# A helical minibinder against a DinB family protein

The target is a DinB family protein from a Chloroflexota bacterium, and the sequence shown may be a single domain of it. Its binding site is mostly helical, with hydrophobic and charged side chains lying close together. The binder is a 94-residue miniprotein. Every structure and outcome here comes from computational prediction, with no laboratory measurement.

Target sequence: MSDSETSRRWLMKALREASGEMYDLMMRALRDSMPDAEALINRAWRHETISAWQLGHLLFQDVEDLPLHDYEWLEQVNVPDCYEQLREWYSTREQISAVLYMISSFEWERTANHRFQGELSVESIVRSMHQTDLEILNTLRAQLQPT

Starting binder sequence: MSEEERKERLEVIEEKFEAVKADLHEKFRLFELGGDSVDITKEEKKEILEDIISQFEEVRDAILEVYDPDDEEANNLLEDTEVLIEALEYLASQ

Here is the predicted structure of the unmutated complex.
Amino acid sequence: MSDSETSRRWLMKALREASGEMYDLMMRALRDSMPDAEALINRAWRHETISAWQLGHLLFQDVEDLPLHDYEWLEQVNVPDCYEQLREWYSTREQISAVLYMISSFEWERTANHRFQGELSVESIVRSMHQTDLEILNTLRAQLQPT
Amino acid sequence: MSEEERKERLEVIEEKFEAVKADLHEKFRLFELGGDSVDITKEEKKEILEDIISQFEEVRDAILEVYDPDDEEANNLLEDTEVLIEALEYLASQ
Repeated sequence: MSDSETSRRWLMKALREASGEMYDLMMRALRDSMPDAEALINRAWRHETISAWQLGHLLFQDVEDLPLHDYEWLEQVNVPDCYEQLREWYSTREQISAVLYMISSFEWERTANHRFQGELSVESIVRSMHQTDLEILNTLRAQLQPT
Repeated sequence: MSEEERKERLEVIEEKFEAVKADLHEKFRLFELGGDSVDITKEEKKEILEDIISQFEEVRDAILEVYDPDDEEANNLLEDTEVLIEALEYLASQ
């Protein structure tokens, strides 16, 4: 197995392992009225929604340039309540997990240009998701009591 | 069963696994990943997912028939198959 394949399998496992913990801690943060719980959930939900759109276009729409629907849509959509945001976040994570476990090595390297973010690849989007997971988990773990 | 025969059966199983993955990949064009609307009902999506889950379950069962816990390739194939089944079962339940 190549170094890039090993790194990608590690990322896939990291995203999957984080999803259960993040769901449980974000749900607990809401139930315990943790300060900024709604902001953390909104951040996770927005990032996952944008990531799913970008991945869908890269993998299934065969585009050279990513549309800016992610910015326009999010400005216009009614934001669901935090429990619905969390449910949607988890559902989206499960869809992305299935996609990542089924795509080929060369699909991980597919790229498109984003006007504001520059060149994005499937791999770079997944790495950004992992980084966002870590930041949110660090905040949740620091503010919630161990169970 | 000889080790050569076991490895040959695993190669056939892997070919089936890849075929089911290719079918799933094609079907994901009909799902809402990426935000574009597709004219497929929740019931149609569930039926598609349940069919693919059934095929992955056949793959899982076949791997277990020739399973050797020391065979890393077989362990990876089993893990991937089980993750796909779990994720697709969740999606089919929505």

The site includes the target's nonpolar Phe60, Ala98, Val99 and Met102, its aromatic Tyr90 and Tyr101, and its basic Arg9, Lys13 and Arg16. The binder faces it with its first and third helices and a loop. Each design makes one change to the parent sequence, meaning the best sequence so far, and is compared with it.

## 1. Alanine 87 to tyrosine

Changing alanine 87 to tyrosine, in the binder's third helix, is predicted to be damaging. The alanine only grazes the target's Glu94 and Ala98, whereas the tyrosine lies against both and reaches Arg16, Ser97 and Tyr101. Elsewhere, binder Phe28 loses target Phe60, and binder Leu84 loses target Ala98. The large ring may make its own contacts at the cost of holding the surfaces apart. Alanine stays.

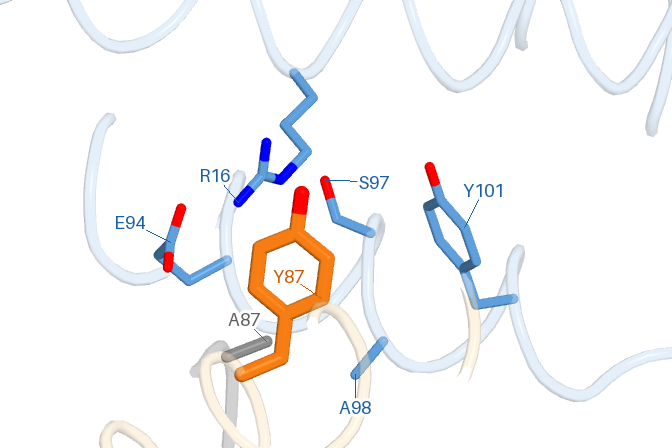
Binder alanine 87 (gray) changed to tyrosine (orange), with the target's Arg16, Glu94, Ser97, Ala98 and Tyr101 in blue. The close-ups each come from a single predicted structure, whose polar contacts are dashed; a bond that most other predictions lack is treated as absent in the text.

## 2. Leucine 91 to phenylalanine

One turn further along, leucine 91 to phenylalanine has a strongly negative predicted effect. Both side chains rest on the target's Glu94 and Gln95, but binder His25 loses its hydrogen bond to target Glu107, and binder Phe28 leaves target Ala98. In this parent sequence, the rigid ring may shift how the binder sits. Leucine is kept.

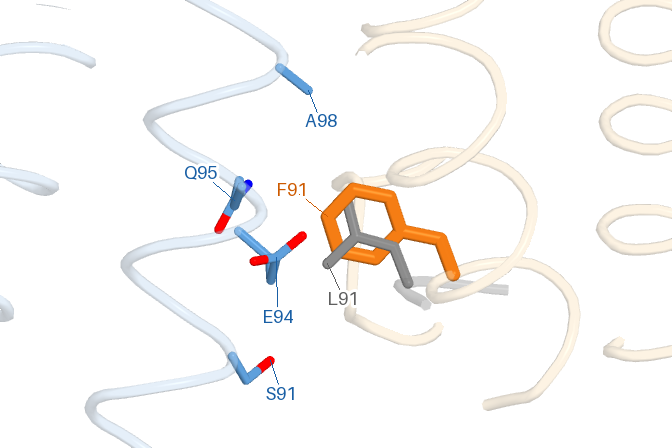
Leucine 91 to phenylalanine, beside the target's Ser91, Glu94, Gln95 and Ala98.

## 3. Aspartate 80 to asparagine

The design with aspartate 80 changed to asparagine is inferior by the score. This third-helix residue still touches the target's Tyr101, but its salt bridge to target Arg9 becomes a hydrogen bond. New hydrogen bonds, from binder Lys21 to the backbone of target Met102 and from the backbone of binder Asn76 to Arg9, do not compensate. Since the two side chains have nearly the same shape, the lost charge is the likely cause. Aspartate remains.

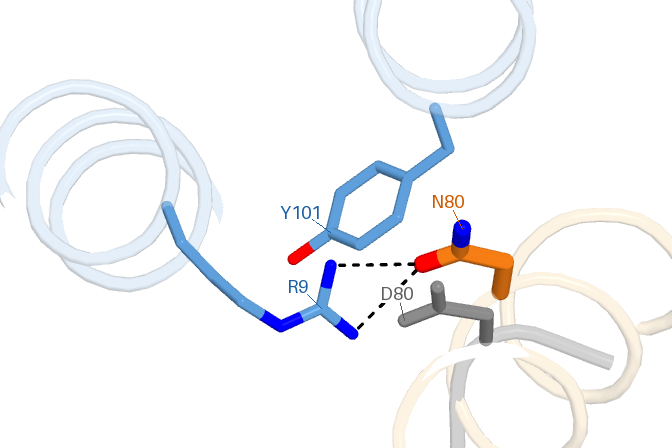
Aspartate 80 to asparagine, with the target's Arg9 and Tyr101.

## 4. Isoleucine 53 to valine

Isoleucine 53 to valine, in the second helix, is predicted to be advantageous. Neither residue makes a lasting contact with the target, so the contacts do not explain the gain. Removing one carbon might alter how the binder's own helices settle together. This design becomes the parent sequence.

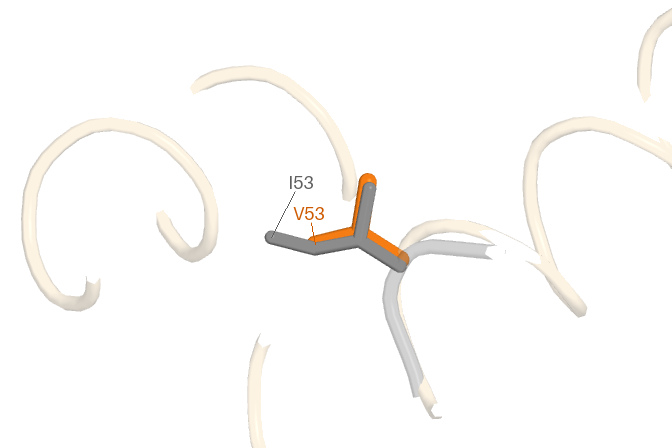
Isoleucine 53 to valine, with no target residue close enough to draw.

## 5. Leucine 91 to tryptophan

Leucine 91 to tryptophan is far inferior by the score. The indole ring keeps the leucine's contact with the target's Gln95 but not with Glu94, and binder Phe28 again loses target Ala98. As with phenylalanine, an aromatic ring seems to fit poorly in this version of the binder, though the contacts alone do not establish why. The change is dropped.

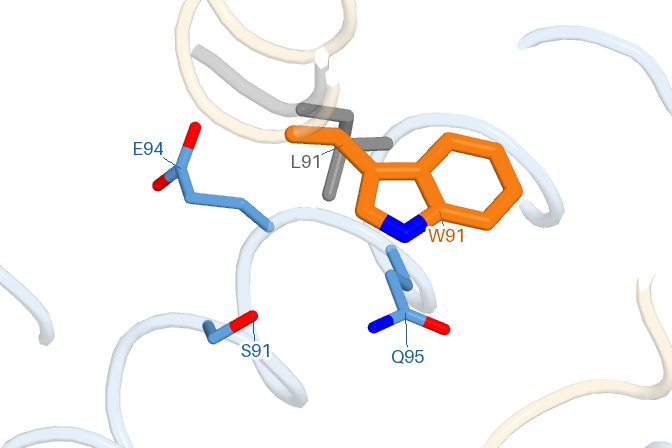
Leucine 91 to tryptophan, near the target's Ser91, Glu94 and Gln95.

## 6. Glutamate 79 to arginine

For glutamate 79 to arginine, in the third helix, the predicted effect is sharply negative. In the parent sequence, the glutamate forms salt bridges with the target's Arg9 and Lys13. Arginine gives these up and brings a positive charge close to Arg9, which also loses its contact with binder Asn76. Replacing attraction with repulsion probably accounts for the size of the loss. Glutamate is retained.

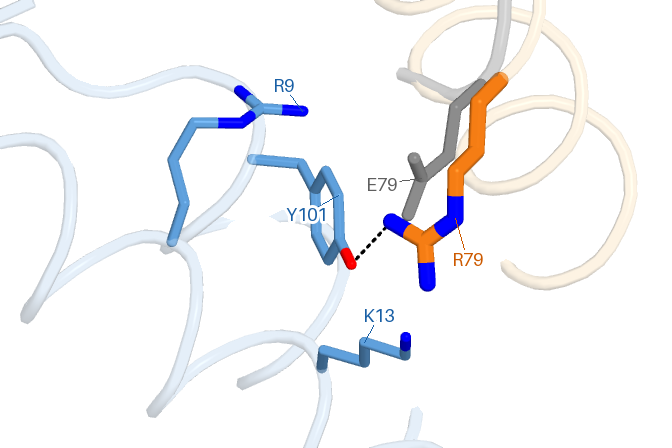
Glutamate 79 to arginine, facing the target's Arg9, Lys13 and Tyr101.

## 7. Tyrosine 90 to leucine

Changing the binder's tyrosine 90 to leucine is predicted to be severely damaging. From late in the third helix, the tyrosine spreads over the target's own Tyr90, Ser91 and Glu94. Leucine reaches only Glu94, and binder Phe28 parts from target Ala98. A shorter, branched side chain apparently cannot cover the surface that the flat ring does. Tyrosine stays.

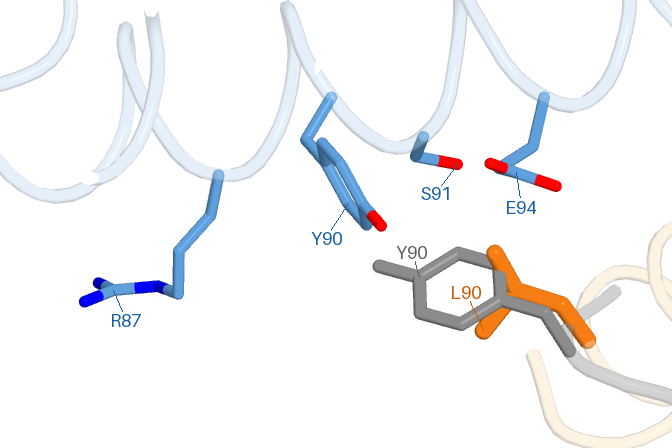
Binder tyrosine 90 to leucine, with the target's Arg87, Tyr90, Ser91 and Glu94.

## 8. Glycine 35 to alanine

Glycine 35 to alanine, in the loop after the first helix, has a negative predicted effect. The glycine has no persistent target contact, and the alanine merely brushes the target's Gln61. That says little about the loss. Glycine can adopt backbone angles that are unfavorable for other residues, and the loop may need this freedom. The parent sequence stands.

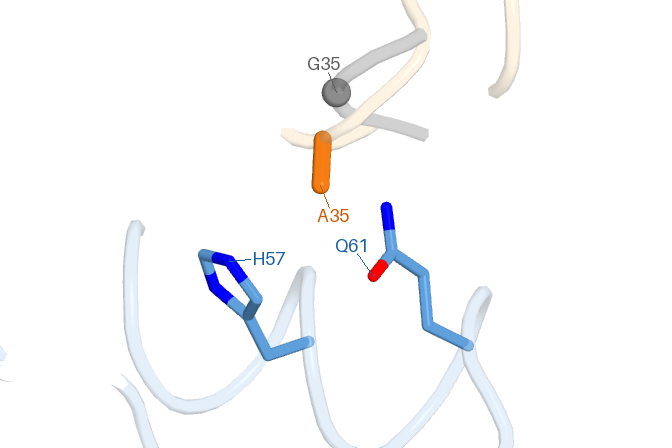
Glycine 35 to alanine, near the target's His57 and Gln61.

## 9. Glycine 34 to alanine

The neighboring change, glycine 34 to alanine, is inferior by the score. The added methyl group meets the target's His57, where glycine had no regular partner. Any benefit may be outweighed by strain in the loop, right beside binder Leu33, which lies against the target. Glycine is kept here too.

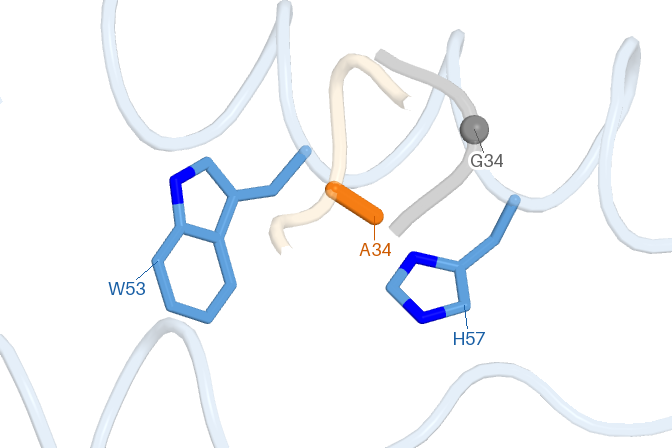
Glycine 34 to alanine, with the old binder laid onto the new pose and the target's Trp53 and His57 shown.

## 10. Histidine 25 to leucine

In the first helix, histidine 25 to leucine is predicted to be damaging. Histidine nestles against the target's Phe60 and Met102 while hydrogen bonding to Glu107. Leucine preserves the nonpolar contacts but cannot make the hydrogen bond, and binder Phe28 loses touch with Phe60. The position seems to suit a ring that can both cover a hydrophobic surface and engage the acid next to it. Histidine remains.

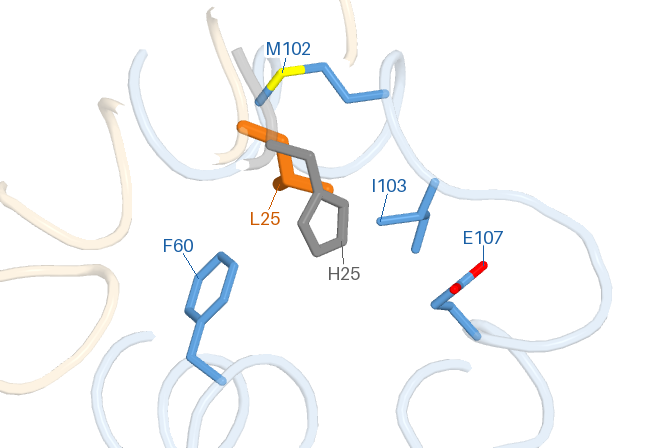
Histidine 25 to leucine, among the target's Phe60, Met102, Ile103 and Glu107.

## 11. Glutamate 18 to aspartate

Glutamate 18 to aspartate is predicted to be tolerated, with essentially no gain or loss. The change shortens a first-helix side chain while keeping its charge, and neither version engages the target in a sustained way. The parent sequence is unchanged.

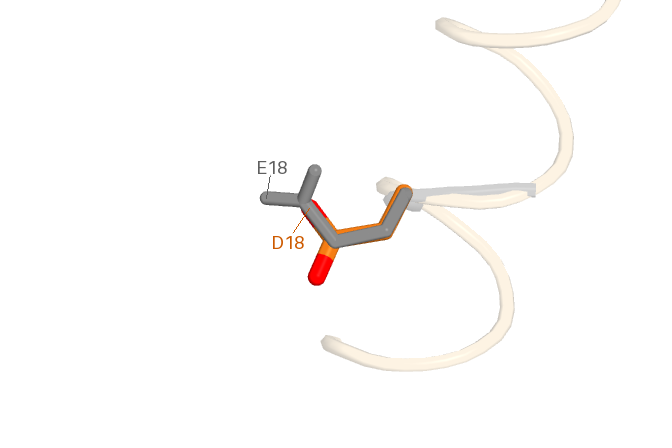
Glutamate 18 to aspartate, too far from the target for any of its residues to be drawn.

## 12. Glutamate 89 to lysine

With glutamate 89 changed to lysine, the design is about level with the parent sequence by the score. Although it sits in the third helix, this position has no stable target contact with either residue. That probably explains why reversing a charge matters so little here and so much at binder position 79. The change is not carried forward.

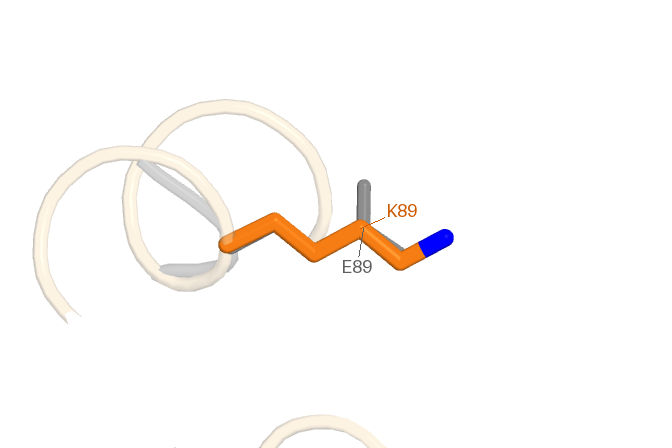
Glutamate 89 to lysine, with no target residue within drawing range.

## 13. Phenylalanine 17 to methionine

The predicted effect of phenylalanine 17 to methionine is positive. Neither side chain at this first-helix position stays in contact with the target, so the interface offers no direct explanation. A flexible hydrophobic chain may fit within the binder more easily than a rigid ring. The new parent sequence carries both Met17 and Val53.

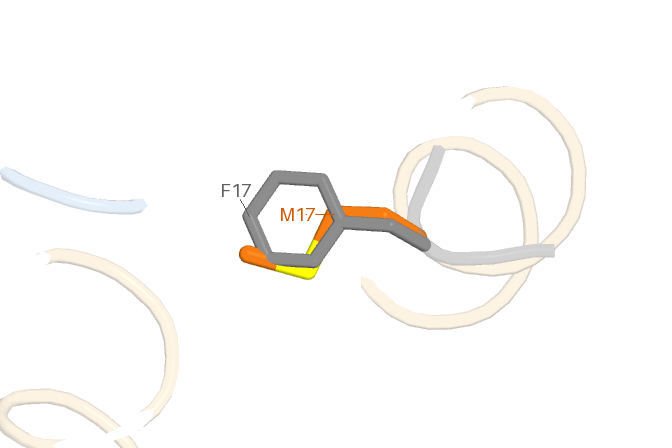
Phenylalanine 17 to methionine, with no target residue near enough to show.

## 14. Aspartate 36 to proline

Aspartate 36 to proline has a roughly neutral predicted effect. Neither loop residue holds a contact with the target, although binder Leu33 slips off target Phe60. The loop appears to accept a constrained backbone here more readily than it accepts alanine at either preceding glycine. Aspartate stays.

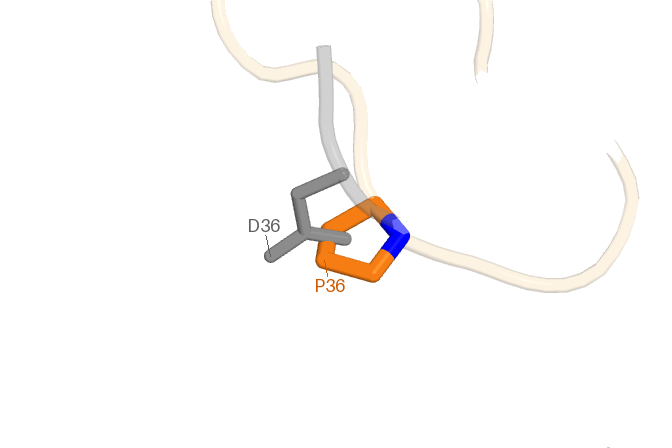
Aspartate 36 to proline, with no target residue close enough to appear.

## 15. Leucine 91 to tryptophan, with Met17 present

Made in the current parent sequence, leucine 91 to tryptophan is predicted to be tolerated, leaving the result about the same. As in design 5, the ring touches the target's Gln95 without Glu94, and binder Phe28 loses target Ala98. This time binder Leu88 picks up Ala98, while binder Leu33 loses target Phe60.

The two tryptophan designs differ only at position 17, so the cost of the ring appears to depend on the rest of the binder, and size alone cannot explain the earlier loss. The Leu88 contact may compensate. With no gain, leucine is retained.

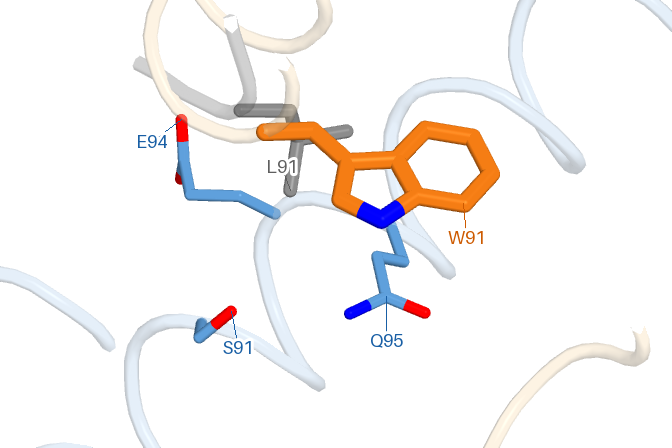
Leucine 91 to tryptophan in the Met17 binder, beside the target's Ser91, Glu94 and Gln95.

## 16. Tyrosine 90 to proline

The binder's tyrosine 90 to proline is predicted to be highly damaging. Proline keeps none of the ring's contacts with the target's Tyr90, Ser91 and Glu94. Binder Leu91 loses target Glu94, and binder Gln94 trades its hydrogen bond with target Arg87 for one with Ser91. Binder Leu88 gains target Ala98, but this does not rescue the design. As with leucine, the missing ring is a likely cause, and proline, lacking a backbone NH, may also distort the helix. Tyrosine is kept.

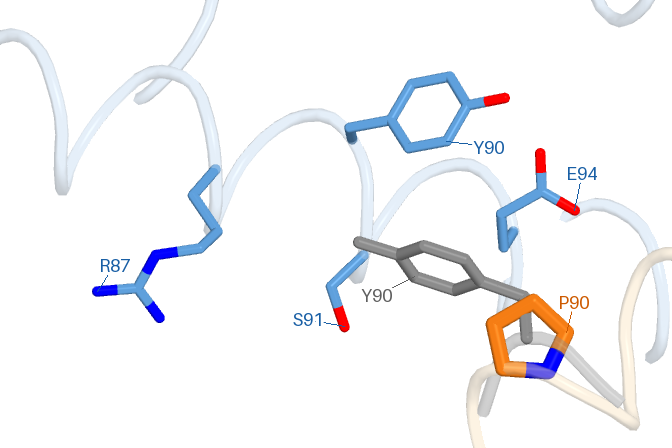
Binder tyrosine 90 to proline, opposite the target's Arg87, Tyr90, Ser91 and Glu94.

## The best design

Design 13 is the best overall, combining isoleucine 53 to valine with phenylalanine 17 to methionine. It is far superior to the starting design by the score, and its interface is predicted with confidence.

Final binder sequence: MSEEERKERLEVIEEKMEAVKADLHEKFRLFELGGDSVDITKEEKKEILEDIVSQFEEVRDAILEVYDPDDEEANNLLEDTEVLIEALEYLASQ

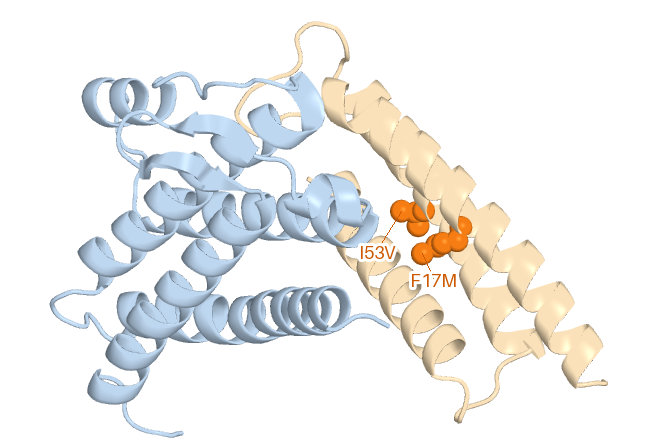
The final complex, with the target in pale blue, the binder in pale orange and the changed side chains, Met17 and Val53, as orange spheres.

## What this target wants from a binder

The predictions favor acidic residues at binder positions 79 and 80, facing the target's Arg9 and Lys13. They also favor histidine at 25, joining the target's Phe60 and Met102 to Glu107, and tyrosine at 90, covering the target's Tyr90, Ser91 and Glu94. Leucine is the dependable choice at binder position 91, where aromatic rings are at best neutral.

The modelled interface also rests on residues that were never varied. The binder's Leu24, Phe28 and Leu33 cover hydrophobic surface around the target's Phe60 and Met102. Binder Val83 and Leu84 meet target Tyr101, and binder Glu86 pairs with target Arg16.

The predictions argue against a positive charge at binder position 79, loss of charge at 80, a bulky ring at 87, proline at 90 and alanine in place of Gly34 or Gly35. Extra contacts do not guarantee better predicted binding. Both gains come from slightly smaller hydrophobic residues that make no lasting contact with the target, which suggests that the binder's own structure deserves as much attention as its binding face.